Nanobody mutations at the surface of a Legionellaceae methyltransferase domain protein

The surface covered by this nanobody consisted of a short beta strand, one face of the N-terminal helix, nearby loops and part of the C-terminal tail. It belonged to a methyltransferase type 11 domain-containing protein from Legionellaceae.

Target sequence (possibly one domain of the protein): MLIERQIRQYRALNKWFHSPLGHFTAHEFLVNLDSTMEYSYGEILLQLGNCGDNPWLKKLNYMHKWIASPFYLANKKSQIECALNQLPLERNSIDCIIAPLTLEPFGSSLSLIDEIDRLLSPMGFVILLGINPWSLWGGAMKMGLLHCYDDTKVNMRTPFNLNRIFLQRGYRQYSLSSFCYIPPVSNPTLIKKLTFLDEIGKMLWPFPSGFYCYIAQKYQLIEPSLQIKLMSKPIKNYEAPLQPI

Starting nanobody: QVQLVETGGGLVQPGGSLRLSCTASGFTFSYFSMNWVRQAPGKGLEWLSLINGEGDFTSYADSVKGRFTISRDNAKNTLYLQMNSLQPDDTAVYFCARSFAIIYGNREAYFDHWGQGTQVTVSS

The two are predicted to dock like this:
Amino acid sequence: MLIERQIRQYRALNKWFHSPLGHFTAHEFLVNLDSTMEYSYGEILLQLGNCGDNPWLKKLNYMHKWIASPFYLANKKSQIECALNQLPLERNSIDCIIAPLTLEPFGSSLSLIDEIDRLLSPMGFVILLGINPWSLWGGAMKMGLLHCYDDTKVNMRTPFNLNRIFLQRGYRQYSLSSFCYIPPVSNPTLIKKLTFLDEIGKMLWPFPSGFYCYIAQKYQLIEPSLQIKLMSKPIKNYEAPLQPI
Amino acid sequence: QVQLVETGGGLVQPGGSLRLSCTASGFTFSYFSMNWVRQAPGKGLEWLSLINGEGDFTSYADSVKGRFTISRDNAKNTLYLQMNSLQPDDTAVYFCARSFAIIYGNREAYFDHWGQGTQVTVSS
């Protein structure tokens, strides 16, 4: 995926998280994370893409929290400006990777999922916020009504398809939760009025929830003949090559 | 095909000023953060300055802060370095570089394309 396309789509995603629907989605994601769970603790966390104010990061008790983005982020000290599928990071160096709506721009390509797998430490966690393709939100996204990705085509995966992709890479599902049963409306007053229906809609709503939170753990067996001291390391500086004459 | 061409180097007296230019082609210039890097004789590469794609964020190495100013003109696909109060230890080959990755917390940059370089010599 070309860096210019990533810049457009992830800039649009960041802008969308400042909209009324984006704020609601961020709050629902925040509420669905549990700060007492095993995935909420560690040394190094990496978020793929910037999503407005990233309010869920406060629930995650990591010593170092980094954001990777294909474009410069104002007022973010710990950031990596890079194509998301070609990060300058060592394999097995990140304890938790978060991809909040950031897998969808890559379409059918698995290059971002493969980059997640490369970077994630043994027994590390991946946290994914996804859009249900069979929901009203999936329908609205497919029709370009939400403007999340600069109206560019995206690939929304079901949580079962996503789990299968990670199971094939040796991951174990840690949890799967579903949320946001309200329709995708832009009016902030209407969002507030519909919020009380969200608690009822889980039982009565004929469509799937709009979003899901998929959490998986990278499971790796330790071979008895090899003792490896695994350490998470900060990102290292690489000298640029000398220009050829 | 990405191409970066530096111009504006030369000989200047201590305390003098010089403006370097880098003309870019073969890519969407406004999408990429651009850098100036120098190499003094017998020494390694030294990163000097960075400007983001839109030009609204700049950063400088401590050795040049206050003396050098990075700027860009996205309409002309040109990167600039205004160098003031030049000293003999500023003598080096100056390179324009496109970054493919920048780690801001540690001021680490990874470059995929370089210009040919332009010689700047500061001597009496």

Numbering is sequential along each chain and follows no antibody scheme. All structures and outcomes here were computed, and none was measured.

At the start, the nanobody's CDR3 paired with the target strand through backbone hydrogen bonds, from I102 to target E81 and from Y104 to target Q79. In CDR1, Y31 and F32 lay against the helix. In CDR2, N52 and F57 met target Y72, and E54 formed a salt bridge with target R11. Each mutant was made from the best nanobody up to that point, called the parent sequence, and compared with it.

1. A101V with Y104L scored far below the parent sequence. A101 had rested against target C82 and P88, while Y104 had contacted target Y72 and Q79 and hydrogen-bonded to E81. The mutant could not be placed reliably on the target. Valine may have crowded a small space, and leucine lacks both the ring and the hydroxyl of tyrosine, but the two effects could not be separated.

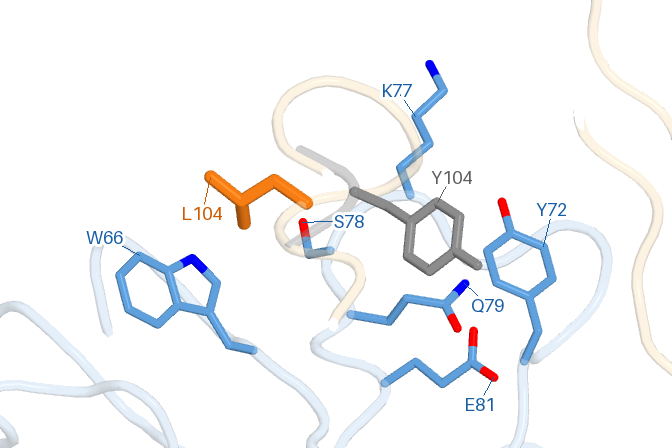
Y104L near target Y72, Q79 and E81, with the old side chain gray, the new one orange and target residues blue. Only one of the repeated predictions is pictured each time, with dashes for its possible hydrogen bonds; a bond that most other predictions lack is treated as absent in the text.

2. F100S raised predicted affinity and was carried forward. This CDR3 phenylalanine had only grazed target E81, C82 and A83, and serine made similarly little contact. However, the nanobody shifted, bringing its Y31 against target R8 and its F32 against target E4. Removing a bulky ring that did little at the interface probably let CDR1 settle onto the helix.

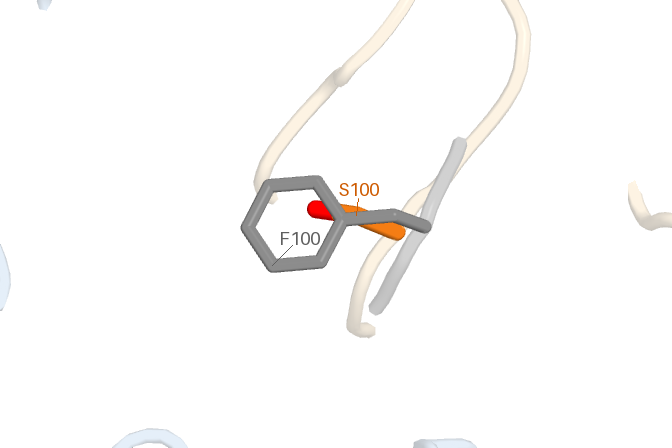
F100S, with no target residue close enough to be drawn.

3. N52F was strongly disfavored by the calculation. The new CDR2 ring still touched target Y72, but the nanobody moved: F57 left target Y72, Y31 left target R8, and S33 lost its hydrogen bond to target E81. The larger side chain apparently kept its own contact at the expense of others.

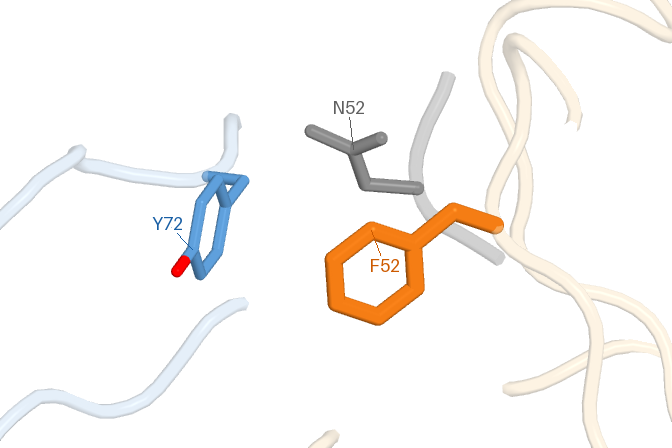
N52F beside target Y72.

4. G105R with R107Q gave a much poorer predicted binder. In the parent sequence, G105 had only brushed target W66, K77 and Q79, and R107 had leaned on P244 in the target's tail. No dependable binding arrangement emerged. Glycine can adopt backbone angles that arginine cannot, so CDR3 may have lost its shape, although R107Q could also have contributed.

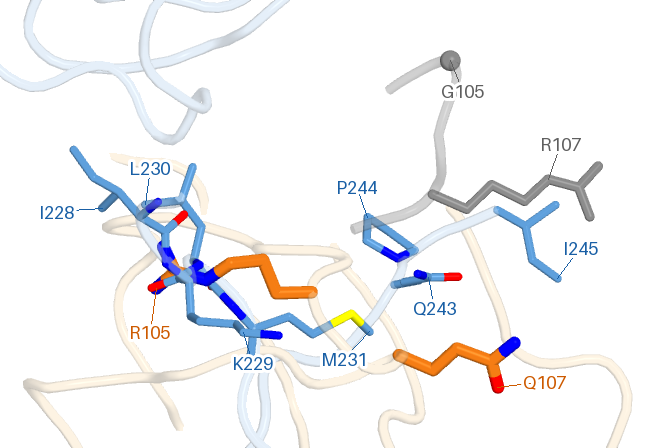
G105R and R107Q overlaid on the parent's pose, near target M231, Q243, P244 and I245.

5. With A109N, predicted affinity fell sharply. The alanine in CDR3 had sat against target P244, whereas asparagine found no lasting partner. The nanobody shifted, and its T28 lost its hydrogen bonds to target E4. A methyl group probably suited the nonpolar proline ring better than a larger, polar amide did.

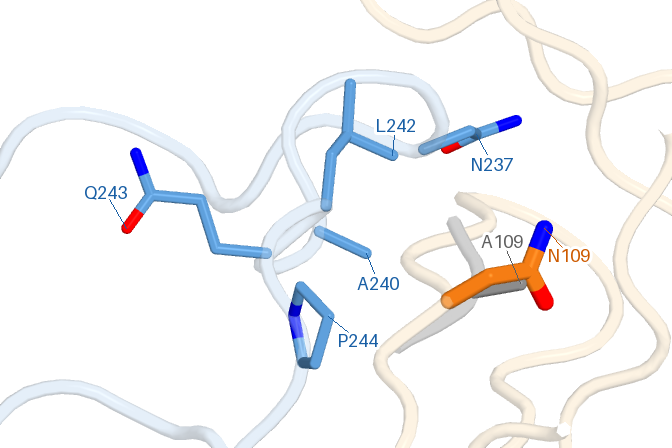
A109N near target L242, Q243 and P244.

6. T28V with F111N scored below the parent sequence. Valine, similar in shape to threonine but without its hydroxyl, still touched target E4 but no longer hydrogen-bonded to it. In CDR3, asparagine gave up the hydrophobic contact between F111 and target L242. The nanobody's Y31 also lost target R8. Either mutation could have accounted for the drop.

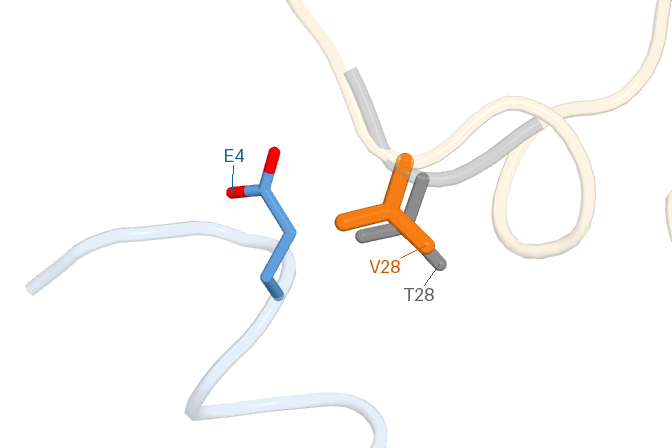
T28V beside target E4.

7. S33K made a far poorer predicted binder. S33 in CDR1 had hydrogen-bonded to target E81, and the mutant had no well-defined position on the target. Lysine complements glutamate in charge, but it was probably too long for a gap that serine already bridged.

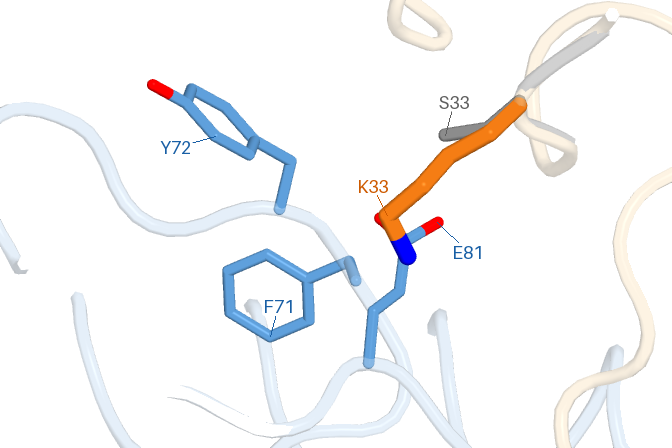
S33K overlaid on the parent's pose, near target F71, Y72 and E81.

8. F27Y with E108T was favored by the calculation, and both entered the parent sequence. Position 27 in CDR1 only skimmed target E4 with either ring, while position 108 in CDR3 moved from target Q243 to A240. Further tail contacts appeared, with nanobody I103, Y110 and W114 reaching target N237, E239 and L242, respectively. A closer fit to the tail may explain the gain, but neither mutation was tested alone.

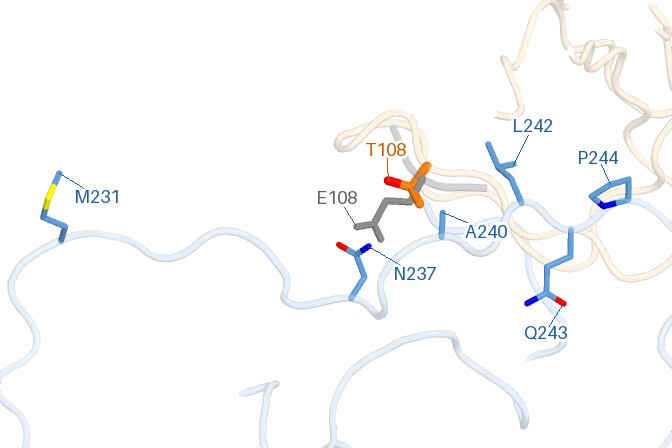
E108T near target N237, A240, L242 and Q243.

9. Predicted affinity fell steeply for A101H with I102H. A101 had fitted against target C82 and P88, and I102 had met target E81 through both backbone and side chain. The calculation found no convincing complex. Two polar rings plausibly disrupted the close approach needed for strand pairing.

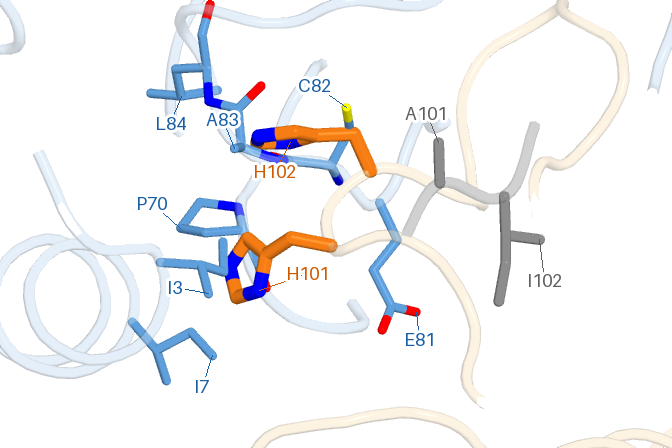
A101H and I102H overlaid on the parent's pose, near target E81, C82 and A83.

10. T108E with Y110A scored above the parent sequence and replaced it. The restored glutamate contacted target L242. Y110 had touched target P88 and Y238 through P241, with hydrogen bonds to N237 and the Y238 backbone; alanine kept only the A240 contact. The nanobody shifted, so that its L45 and F111 lost target L242 and its I103 lost target N237. In exchange, framework W47 reached target I245, and R107 hydrogen-bonded to that residue's backbone. The pair seemingly allowed a different hold on the tail that outweighed the tyrosine's many contacts.

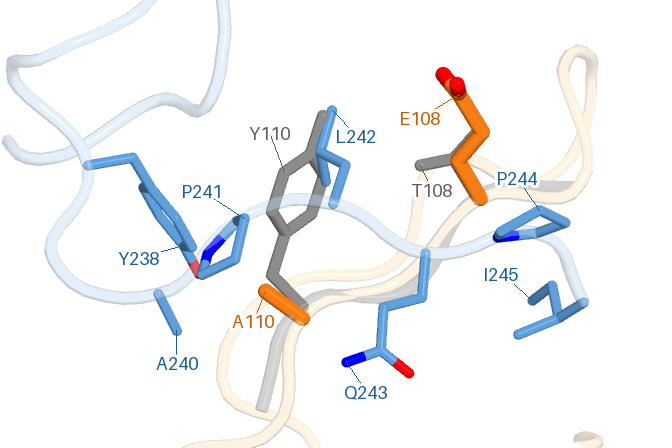
T108E and Y110A near target Y238, A240, L242 and I245.

11. The calculation heavily disfavored Y31D. The CDR1 tyrosine had spread across E4, I7 and R8 of the target helix, and without it the nanobody's placement became uncertain. Aspartate offers little surface to cover I7, and repulsion from E4 may have outweighed any attraction to R8.

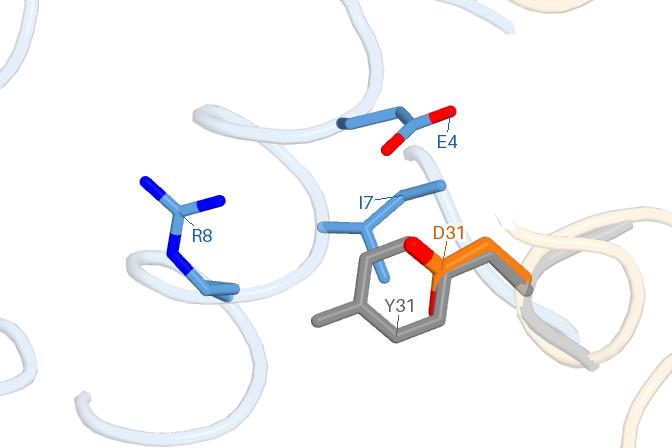
Y31D overlaid on the parent's pose, near target E4, I7 and R8.

12. I102V with Y104N was a much poorer predicted binder. Both original residues had paired with the target strand, and their side chains had added contacts with target E81, Q79 and Y72. No reliable complex was obtained. Valine and asparagine could in principle make the same backbone bonds, which suggested that the pairing also needed side-chain support.

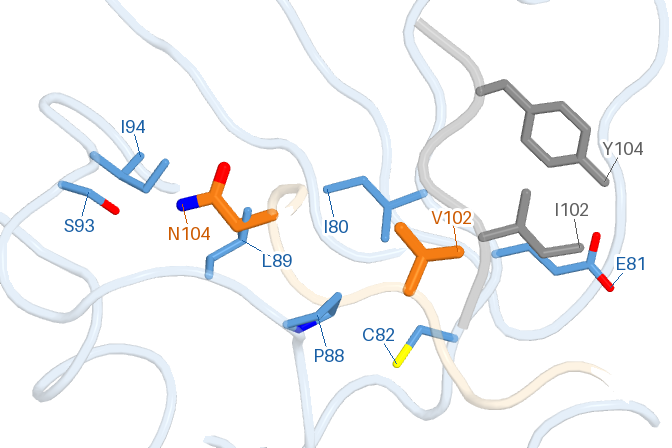
I102V and Y104N overlaid on the parent's pose, near target I80, E81, C82 and P88.

13. R107Y lowered predicted affinity. Arginine had lain against target I245 and hydrogen-bonded to its backbone, whereas tyrosine held no consistent contact. A rigid ring was probably less able than a long, flexible hydrogen-bond donor to hold the end of the tail.

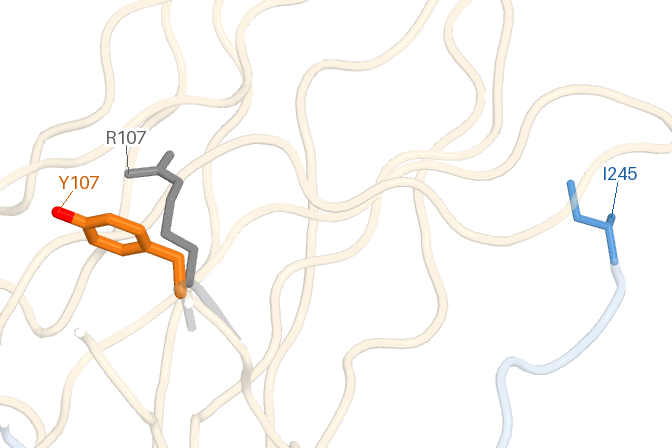
R107Y near target I245.

14. Y27I with I102H scored far below the parent sequence. Y27 had made only glancing contact with target E4, while I102 had been paired with target E81. The mutant's binding geometry was unresolved. I102H, shared with mutant 9, was the likelier cause, although isoleucine at 27 might have altered the shape of CDR1.

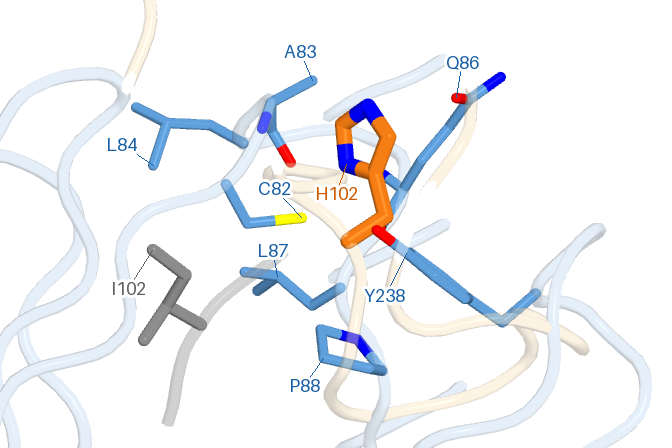
I102H overlaid on the parent's pose, near target C82, A83 and P88.

15. For I103M with Y104F, predicted affinity fell a long way. I103 had nestled among the hydrophobic target residues W66, I80 and P88, and Y104 had hydrogen-bonded to target E81. Although both mutations were conservative, no trustworthy complex resulted. Flexible methionine may have filled the patch less well, the missing hydroxyl may have mattered, or both.

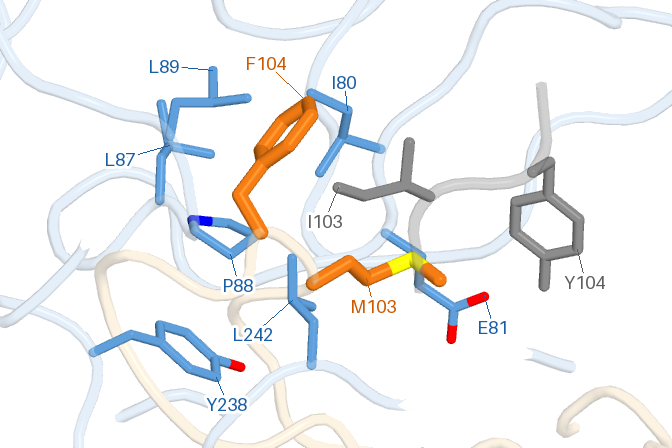
I103M and Y104F overlaid on the parent's pose, near target I80, E81 and P88.

16. I102V alone was strongly disfavored by the calculation. Valine kept the backbone hydrogen bond to target E81 but lost the packing against that residue. The nanobody shifted, and its F32 came away from target E4. A single extra carbon apparently helped set the orientation, and its removal might have been enough to explain mutant 12.

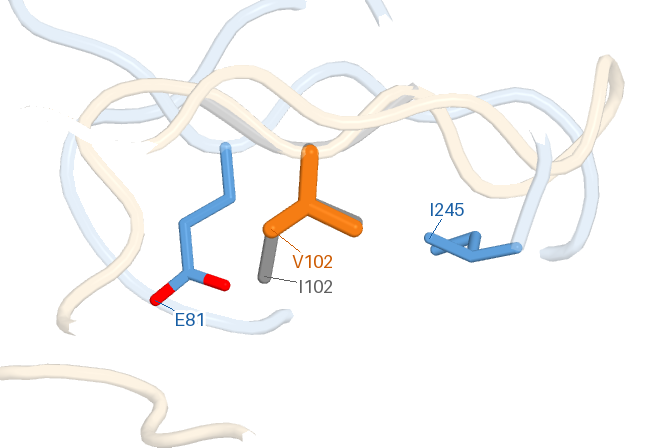
I102V with target E81 and I245.

17. E108K with A109S produced a far poorer predicted binder. E108 had touched target L242, while A109 had shared a backbone hydrogen bond with target Q243 and rested on I245. The mutant could not be positioned with any certainty. Charge reversal or the added hydroxyl may have disturbed the hold on the tail, but the contacts did not show which.

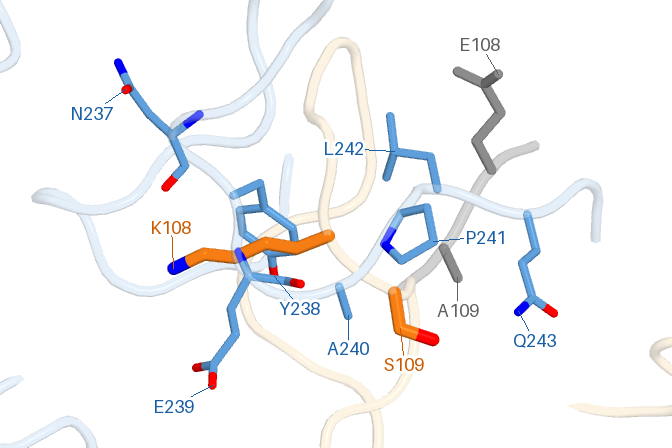
E108K and A109S overlaid on the parent's pose, near target A240, L242 and Q243.

The best design overall was mutant 10, which scored far above the start and had a confidently predicted interface. It carried F27Y, F100S and Y110A, with position 108 back at its original glutamate.

Final nanobody: QVQLVETGGGLVQPGGSLRLSCTASGYTFSYFSMNWVRQAPGKGLEWLSLINGEGDFTSYADSVKGRFTISRDNAKNTLYLQMNSLQPDDTAVYFCARSSAIIYGNREAAFDHWGQGTQVTVSS

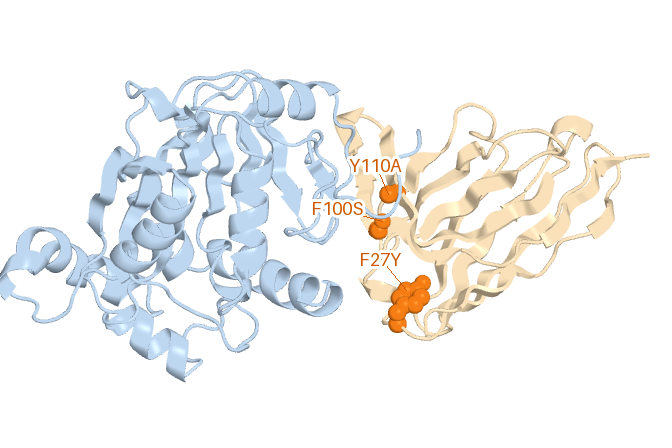
The whole final complex, with the target pale blue, the nanobody pale orange and side chains that differ from the start as orange spheres.

For this target, the predictions favored a CDR3 paired with the strand at target Q79 to E81, carrying a small A101, isoleucines at 102 and 103, tyrosine at 104 and glycine at 105. The evidence was clearest for I102, since the others were changed only in double mutants. Around that core, they favored aromatic Y31 on the helix, short polar S33 at target E81, compact N52 at target Y72, and possibly hydrogen-bonding T28 at target E4. Along the tail, they preferred the nanobody's arginine at 107 and alanine at 109.

Small side chains were favored at binder position 100 and, together with E108, at 110. The mutations to avoid, by these predictions, were those that added bulk at 33, 52 or 109, shortened I102, put an acid at 31 or put a ring at 107.